# Minibinder changes against ditrans,polycis-undecaprenyl-diphosphate synthase

The target is ditrans,polycis-undecaprenyl-diphosphate synthase ((2E,6E)-farnesyl-diphosphate specific) from Pseudomonadota.

Target sequence: MKSLSQVILPTDTLDVTAKPRHISIIMDGNNRWAKQRDLMGIAGHKAGVEAVRAVLDGCRKHQIDVLTLFAFSSENWRRPRPEVRALLALLVRYLRNEVGQLHRDGVKLRFIGRRDRLGPRIVDLMTRSENLTQHNSVSTLVIAVDYGGQWDMVEAAKTLAKRLHAGELQYDQVDQQAFASALSTAGLPEPDLCIRTGGDARVSNFLLWQFAYTEFYFTETLWPDFTLETLEAALAEFARRERRFGGRSKPESLHA

Starting binder sequence: MSLKKIKKYAEKKVDQYVDLMEDMVDDYEDAEDVLLIYADYGLEDSAEKYYKKVKRKFGDNPDFDEAYEEVLELIEEKQEELEEEAEEEDDD

The predicted pose of the binder on its target:
Amino acid sequence: MKSLSQVILPTDTLDVTAKPRHISIIMDGNNRWAKQRDLMGIAGHKAGVEAVRAVLDGCRKHQIDVLTLFAFSSENWRRPRPEVRALLALLVRYLRNEVGQLHRDGVKLRFIGRRDRLGPRIVDLMTRSENLTQHNSVSTLVIAVDYGGQWDMVEAAKTLAKRLHAGELQYDQVDQQAFASALSTAGLPEPDLCIRTGGDARVSNFLLWQFAYTEFYFTETLWPDFTLETLEAALAEFARRERRFGGRSKPESLHA
Amino acid sequence: MSLKKIKKYAEKKVDQYVDLMEDMVDDYEDAEDVLLIYADYGLEDSAEKYYKKVKRKFGDNPDFDEAYEEVLELIEEKQEELEEEAEEEDDD
């Protein structure tokens, strides 16, 4: 019996079903990378900016529709204040330096996470970056800043509660689609592949709802060492799993 | 660890952060982020040296001068916190 990945589809769509539409990345290992070199953690985060460029180039090469980067978790506030300030400064510098080229490349920028703790300078830059790129349609780059998966779900519940109270939504219309439409990732395909660098095998409060059918690729590679080759290894493994087990979001009916 | 050793360690750590951030400082708002690092550790002399360095590099700016005054308040608060922590250890 053929696997679900071997079900006959129109020729042009077979290659599309062998790659993810939406990749999410937990970029871990910057501090260990720096420690191995007797450097402070900020040196690892600074080196990791080049890996962000490499993965963006790789996603463009492979025509990936959505890339989500876990840039700053809600738990990162527990790090030493100088590291937290430096991480946020790196975000500001990245946006100032790269948004123009991302816009010319047709990339739509979208930020998810809390904005009430970042300060007006960062929030203004994020808002302007979103506004500049809002009509782009080649691909979407999602940057998660001060994000937590539990926070996202609580906010979605609050949004639905307000709609119910206002009569804009009825109780029997509250289903998985309605809940997903209230999450910060609304309108995006669910992530097919999550890559976590740095050796740990856990989700660390990232896209908790959204990961229901996600393939996880855990690598020992530290984030600053992530390259196009590393990305392509993850894509090859994703394709191998799809051939053996079929899609995760909605398994096809057996048609063979 | 004594208060003196904590301050010396903090100065070394902050100097490393500042050196690594130097190429990310393009304007006064970036420089304010560096001043806040000194405030996180209560390092008044280092903050003053940096403040003067920034003024030599970018010129005078009233908003930056006002931000520095706020940083001095934060530094004082941190120094009081460190003194309270040292007193608590002595009481144990």

All structures and outcomes here reflect how a prediction model sees the interface; none was measured in a lab.

## Round 1: Tyr41Ile

Tyr41Ile, in the binder's second helix, leaves the design about level by the score. Both side chains rest against target Pro82, which suggests that this contact needs some nonpolar surface but not an aromatic ring. The starting design is kept.

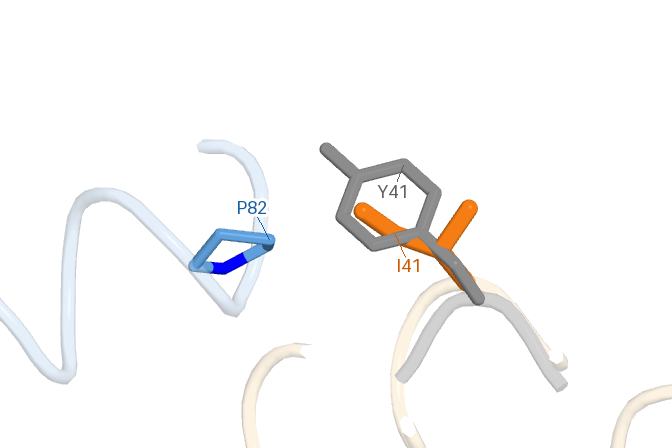
Tyr41Ile beside target Pro82, with the old side chain in gray, the new one in orange and the target in blue. Throughout, dashed lines are the polar contacts of just the one model drawn; a bond that most other predictions lack is treated as absent in the text.

## Round 2: Ile37Leu and Asp40Trp

With Ile37Leu and Asp40Trp, both in helix 2, the modelled interface deteriorates. Binder Ile37 originally lies against target Pro82 and Arg85, while binder Asp40 forms salt bridges with target Arg81 and Arg85. The variant cannot be placed reliably, so its contacts are unknown. Losing an acid beside these arginines is a plausible cost, but either change could be responsible, and both are dropped.

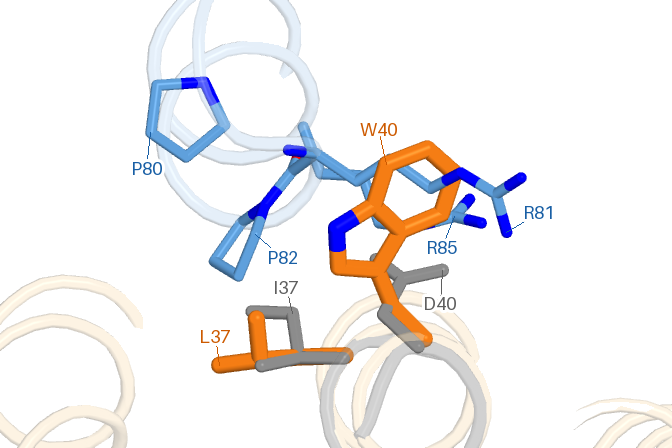
Ile37Leu and Asp40Trp, overlaid on the earlier design's pose, near target Pro80, Arg81, Pro82 and Arg85.

## Round 3: Phe58Arg

Phe58Arg, in helix 3, is expected neither to help nor to hurt. Neither side chain keeps a consistent contact with the target. Elsewhere, binder Asp26 gains a salt bridge with target Arg96, without a clear overall benefit. The change is not kept.

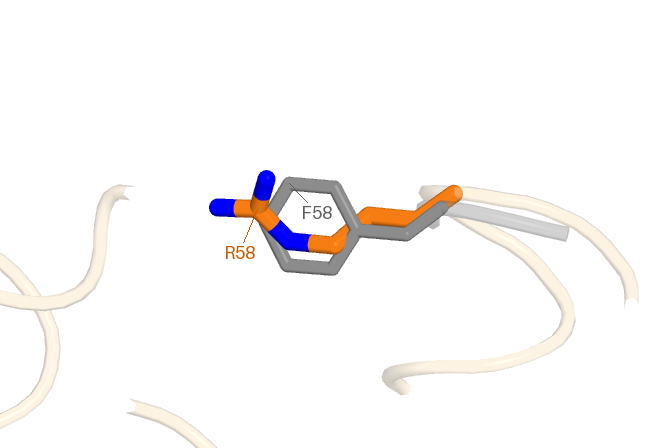
Phe58Arg, with no target residue near enough to draw.

## Round 4: Leu20Phe and Asp26Glu

Combining Leu20Phe in helix 1 with Asp26Glu in the following loop gives a design that is far superior by the score. Binder Leu20 touches target Ile42 and Ala43 and has a backbone hydrogen bond with target Lys46. Phenylalanine instead spans target Ile42, Lys46, Ala86 and Leu90, a largely nonpolar patch that suits a broad ring. Binder Asp26 only grazes target Arg93 and Arg96, whereas the longer glutamate forms a salt bridge with Arg96.

Nearby, binder Asp23 trades its backbone hydrogen bond with target Arg93 for a salt bridge, and binder Met24 reaches target Ala89. Better packing and charge pairing may both contribute, and this round cannot separate them. Both changes are carried forward.

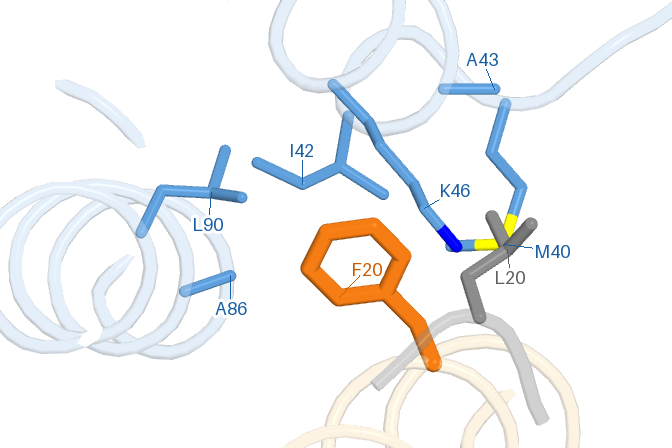
Leu20Phe among target Met40, Ile42, Ala43, Lys46, Ala86 and Leu90.

## Round 5: Tyr17Phe and Phe20Glu

Tyr17Phe and Phe20Glu, together in helix 1, are expected to hurt badly. Without its hydroxyl, binder residue 17 keeps target Met40 and Pro82 but exchanges Glu83 for Ile42. Binder Glu20 gains a salt bridge and a backbone hydrogen bond with target Lys46 and still touches target Ile42, but no longer reaches Ala86 or Leu90. The new charge pair may be poor compensation for lost nonpolar packing, though the missing hydroxyl could also matter. Neither change is kept.

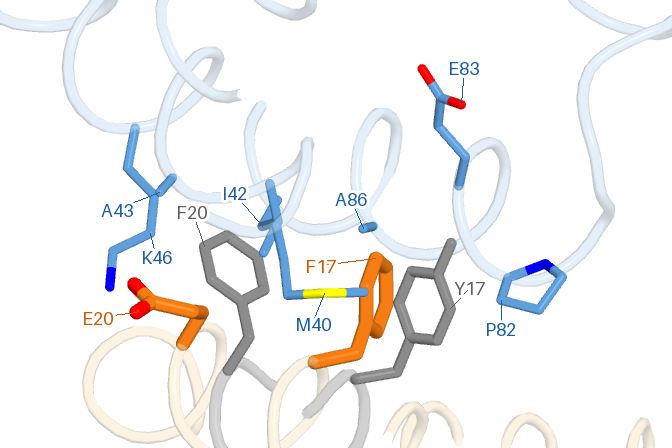
Tyr17Phe and Phe20Glu with target Met40, Ile42, Lys46, Pro82, Glu83 and Ala86.

## Round 6: Tyr17Val

The modelled interface deteriorates sharply with Tyr17Val alone. Binder Tyr17 stretches from target Met40 to Pro82 and Glu83, while valine touches only Met40. A short hydrophobic side chain apparently cannot link these parts of the target, so the tyrosine stays.

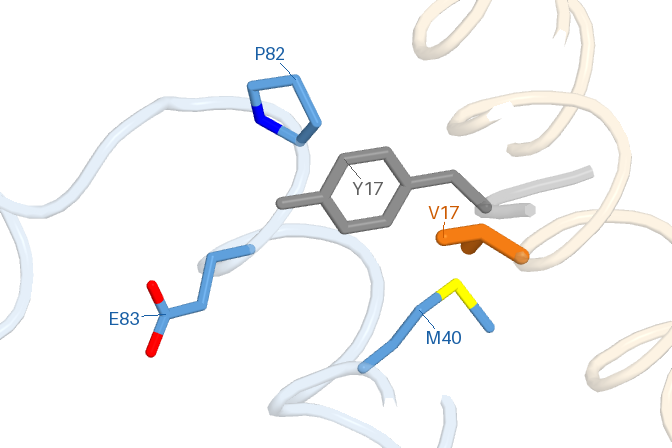
Tyr17Val beside target Met40, Pro82 and Glu83.

## Round 7: Val14Ala

With Val14Ala, in helix 1, the modelled interface improves greatly. Neither residue is in steady contact with the target. Binder Tyr17 gains a contact with target Ala86, and binder Glu29 loses its salt bridge with target Arg121. Alanine favors helices more than valine does and might let this one settle differently, but the contacts do not explain so large a gain. Val14Ala joins Leu20Phe and Asp26Glu in the best design so far.

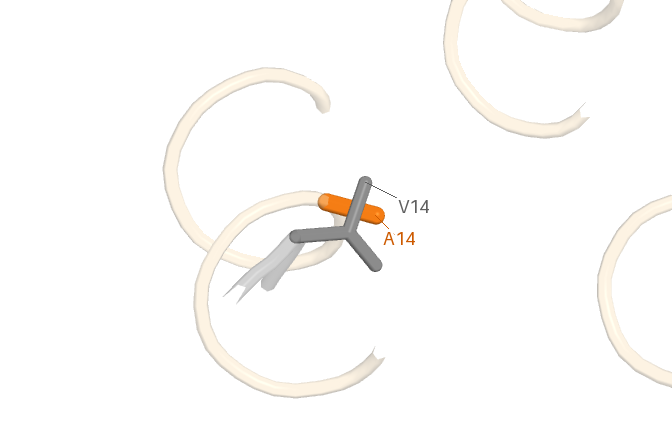
Val14Ala, with no target residue close enough to show.

## Round 8: Asp30Asn

Asp30Asn, in helix 2, is far inferior by the score. Binder Asp30 forms salt bridges with target Arg96 and Arg121, whereas asparagine makes only a hydrogen bond to Arg96. Binder Asp27 also loses its salt bridge with that arginine. Since aspartate and asparagine are nearly the same size, the negative charge is probably what matters. The aspartate stays.

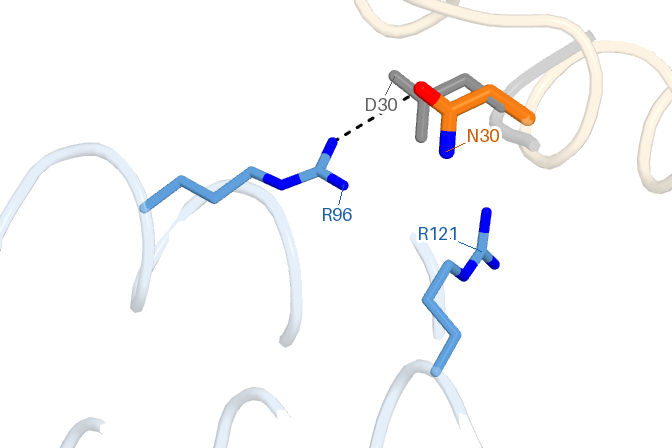
Asp30Asn with target Arg96 and Arg121.

## Round 9: Phe20Leu and Glu29Val

Pairing Phe20Leu in helix 1 with Glu29Val in helix 2 is expected to hurt. Binder Leu20 resumes its original contacts, giving up target Ala86 and Leu90. Binder Val29 still leans on target Arg121 but lacks the glutamate's backbone hydrogen bond to it, and the salt bridge from binder Asp27 to target Arg96 disappears. The result fits a preference for the larger ring at position 20 without isolating it. Both changes are set aside.

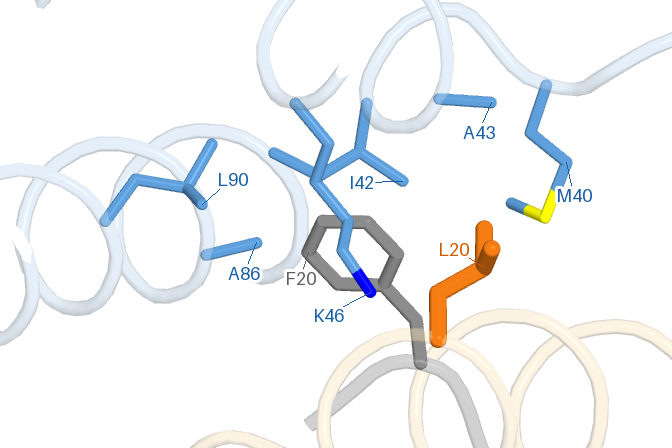
Phe20Leu among target Met40, Ile42, Ala43, Lys46, Ala86 and Leu90.

## Round 10: Lys7Tyr and Glu29Asp

The modelled interface holds roughly steady under Lys7Tyr and Glu29Asp. Binder position 7, in helix 1, has no lasting target contact in either form. Binder Asp29 stays against target Arg121 but loses the backbone hydrogen bond, which suggests that bond is dispensable. The best design so far is unchanged.

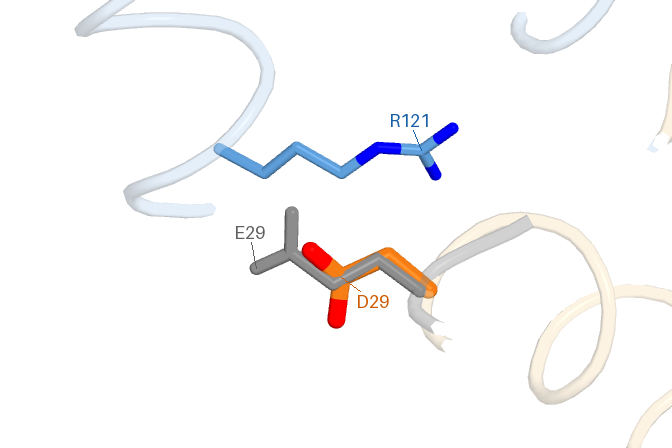
Glu29Asp next to target Arg121.

## Round 11: Glu29Val and Leu36Arg

Glu29Val with Leu36Arg, both in helix 2, comes out about even by the score. Binder Val29 again touches target Arg121. Binder Arg36 lies along target Arg85 as leucine does, although it brings like charges together; its long aliphatic stem may stand in for the leucine. Tolerance of valine here points toward Phe20Leu as the cost in round 9, though the changes here could offset each other. Neither is adopted.

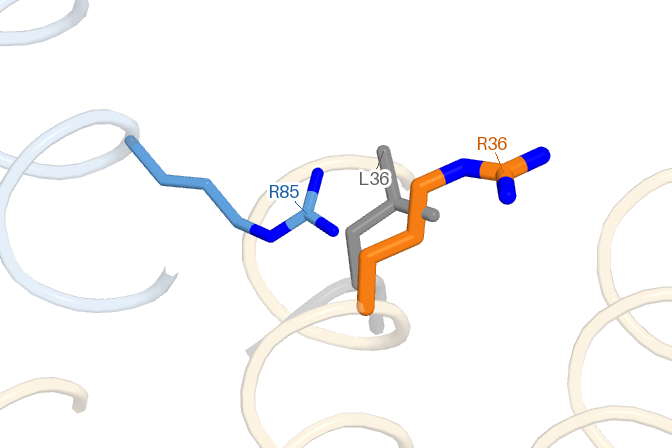
Leu36Arg alongside target Arg85.

## Round 12: Glu29Arg and Leu36Val

A design carrying Glu29Arg and Leu36Val is inferior by the score. Binder Arg29 and Val36 still touch target Arg121 and Arg85, respectively. However, the backbone hydrogen bond from position 29 is gone, as is the salt bridge between binder Asp27 and target Arg96. A positive charge may disturb the binder's acidic patch, or the shorter, branched valine may suit helix 2 less well. Both changes are dropped.

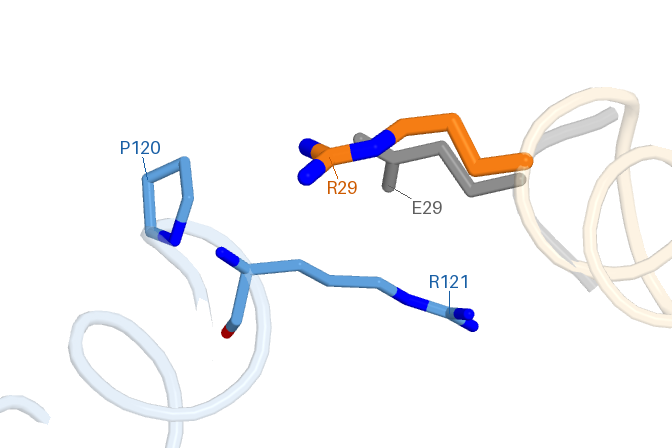
Glu29Arg near target Pro120 and Arg121.

## Round 13: Asp27Ile

Asp27Ile, in the loop between helices 1 and 2, is expected to hurt severely. Binder Asp27 has a salt bridge with target Arg96, while isoleucine merely brushes target Arg96 and Arg121. The losses spread: binder Tyr17 leaves target Ala86, binder Asp23 loses its salt bridge with target Arg93, and binder Ile37 leaves target Arg85. This suggests that the loop aspartate helps position both helices, and it is retained.

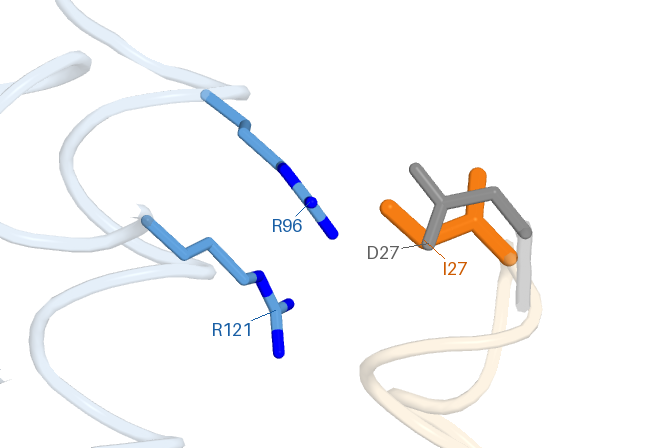
Asp27Ile with target Arg96 and Arg121.

## Round 14: Glu29Asp

On its own, Glu29Asp makes no clear difference by the score. As in round 10, the shorter acid stays against target Arg121 without the backbone hydrogen bond, supporting the inference that this bond adds little. The binder keeps Glu29.

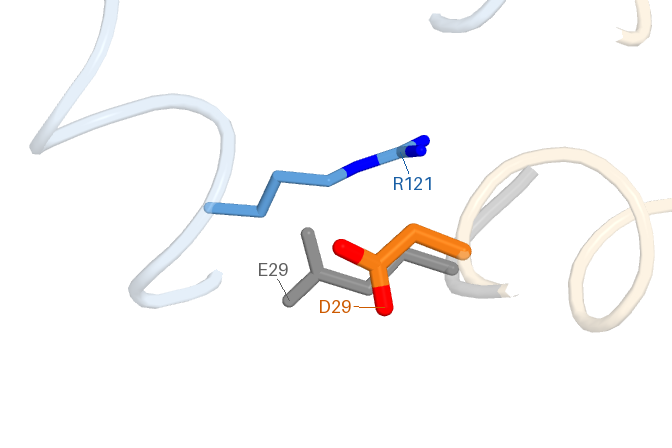
Glu29Asp beside target Arg121.

## Round 15: Asp33Trp

With Asp33Trp, in helix 2, the modelled interface deteriorates. The aspartate's salt bridge with target Arg121 gives way to tryptophan packing against target Leu88, Ala89, Val92 and Ile122. Binder Asp27 and Glu29 pick up salt bridges with target Arg121, while binder Tyr17 loses target Ala86. The added contacts do not readily explain the decline; perhaps the bulky ring shifts the binder, or the original charge pair is worth more. The change is not kept.

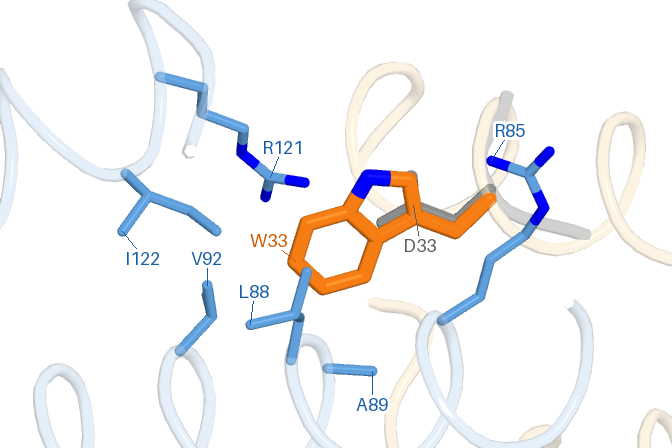
Asp33Trp among target Arg85, Leu88, Ala89, Val92, Arg121 and Ile122.

## The design with Val14Ala, Leu20Phe and Asp26Glu

The best design overall comes from round 7 and carries Val14Ala, Leu20Phe and Asp26Glu. It is far superior to the start by the score, and its interface is predicted with confidence.

Final binder sequence: MSLKKIKKYAEKKADQYVDFMEDMVEDYEDAEDVLLIYADYGLEDSAEKYYKKVKRKFGDNPDFDEAYEEVLELIEEKQEELEEEAEEEDDD

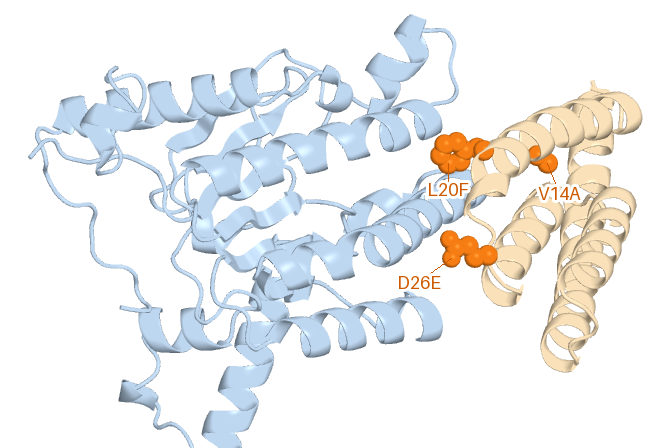
The whole final complex, with the target in pale blue, the binder in pale orange and the side chains changed by Val14Ala, Leu20Phe and Asp26Glu as orange spheres.

## What this target wants from a binder

On binder helix 1, the predictions favor aromatic side chains with enough reach to link separate parts of the target. Binder Tyr17 covers target Met40, Ile42, Pro82, Glu83 and Ala86, and binder Phe20 covers target Ile42, Lys46, Ala86 and Leu90. Binder Met21 and Met24 extend this nonpolar face, though neither is varied here. At binder position 14, alanine is strongly favored over valine, apparently through an indirect effect.

Around the binder's loop, they favor acids facing the target's basic residues. Binder Asp23 pairs with target Lys46 and Arg93, binder Glu26, Asp27 and Asp30 with target Arg96, and binder Asp30 and Asp33 with target Arg121. Single changes support the aspartates at 27 and 30 most strongly, followed by the one at 33.

Further along helix 2, binder Ile37 and Asp40 meet target Pro82 and Arg85, and the predictions favor keeping them, though they are tested only as a pair. Binder positions 29, 36 and 41 tolerate some substitution, without gain.

The predictions argue against a short side chain at binder position 17, against removing the charge at 27 or 30, and against trading the acid at 33 for a bulky ring. On the weaker evidence of paired changes, they also disfavor leucine or glutamate at 20 and arginine at 29.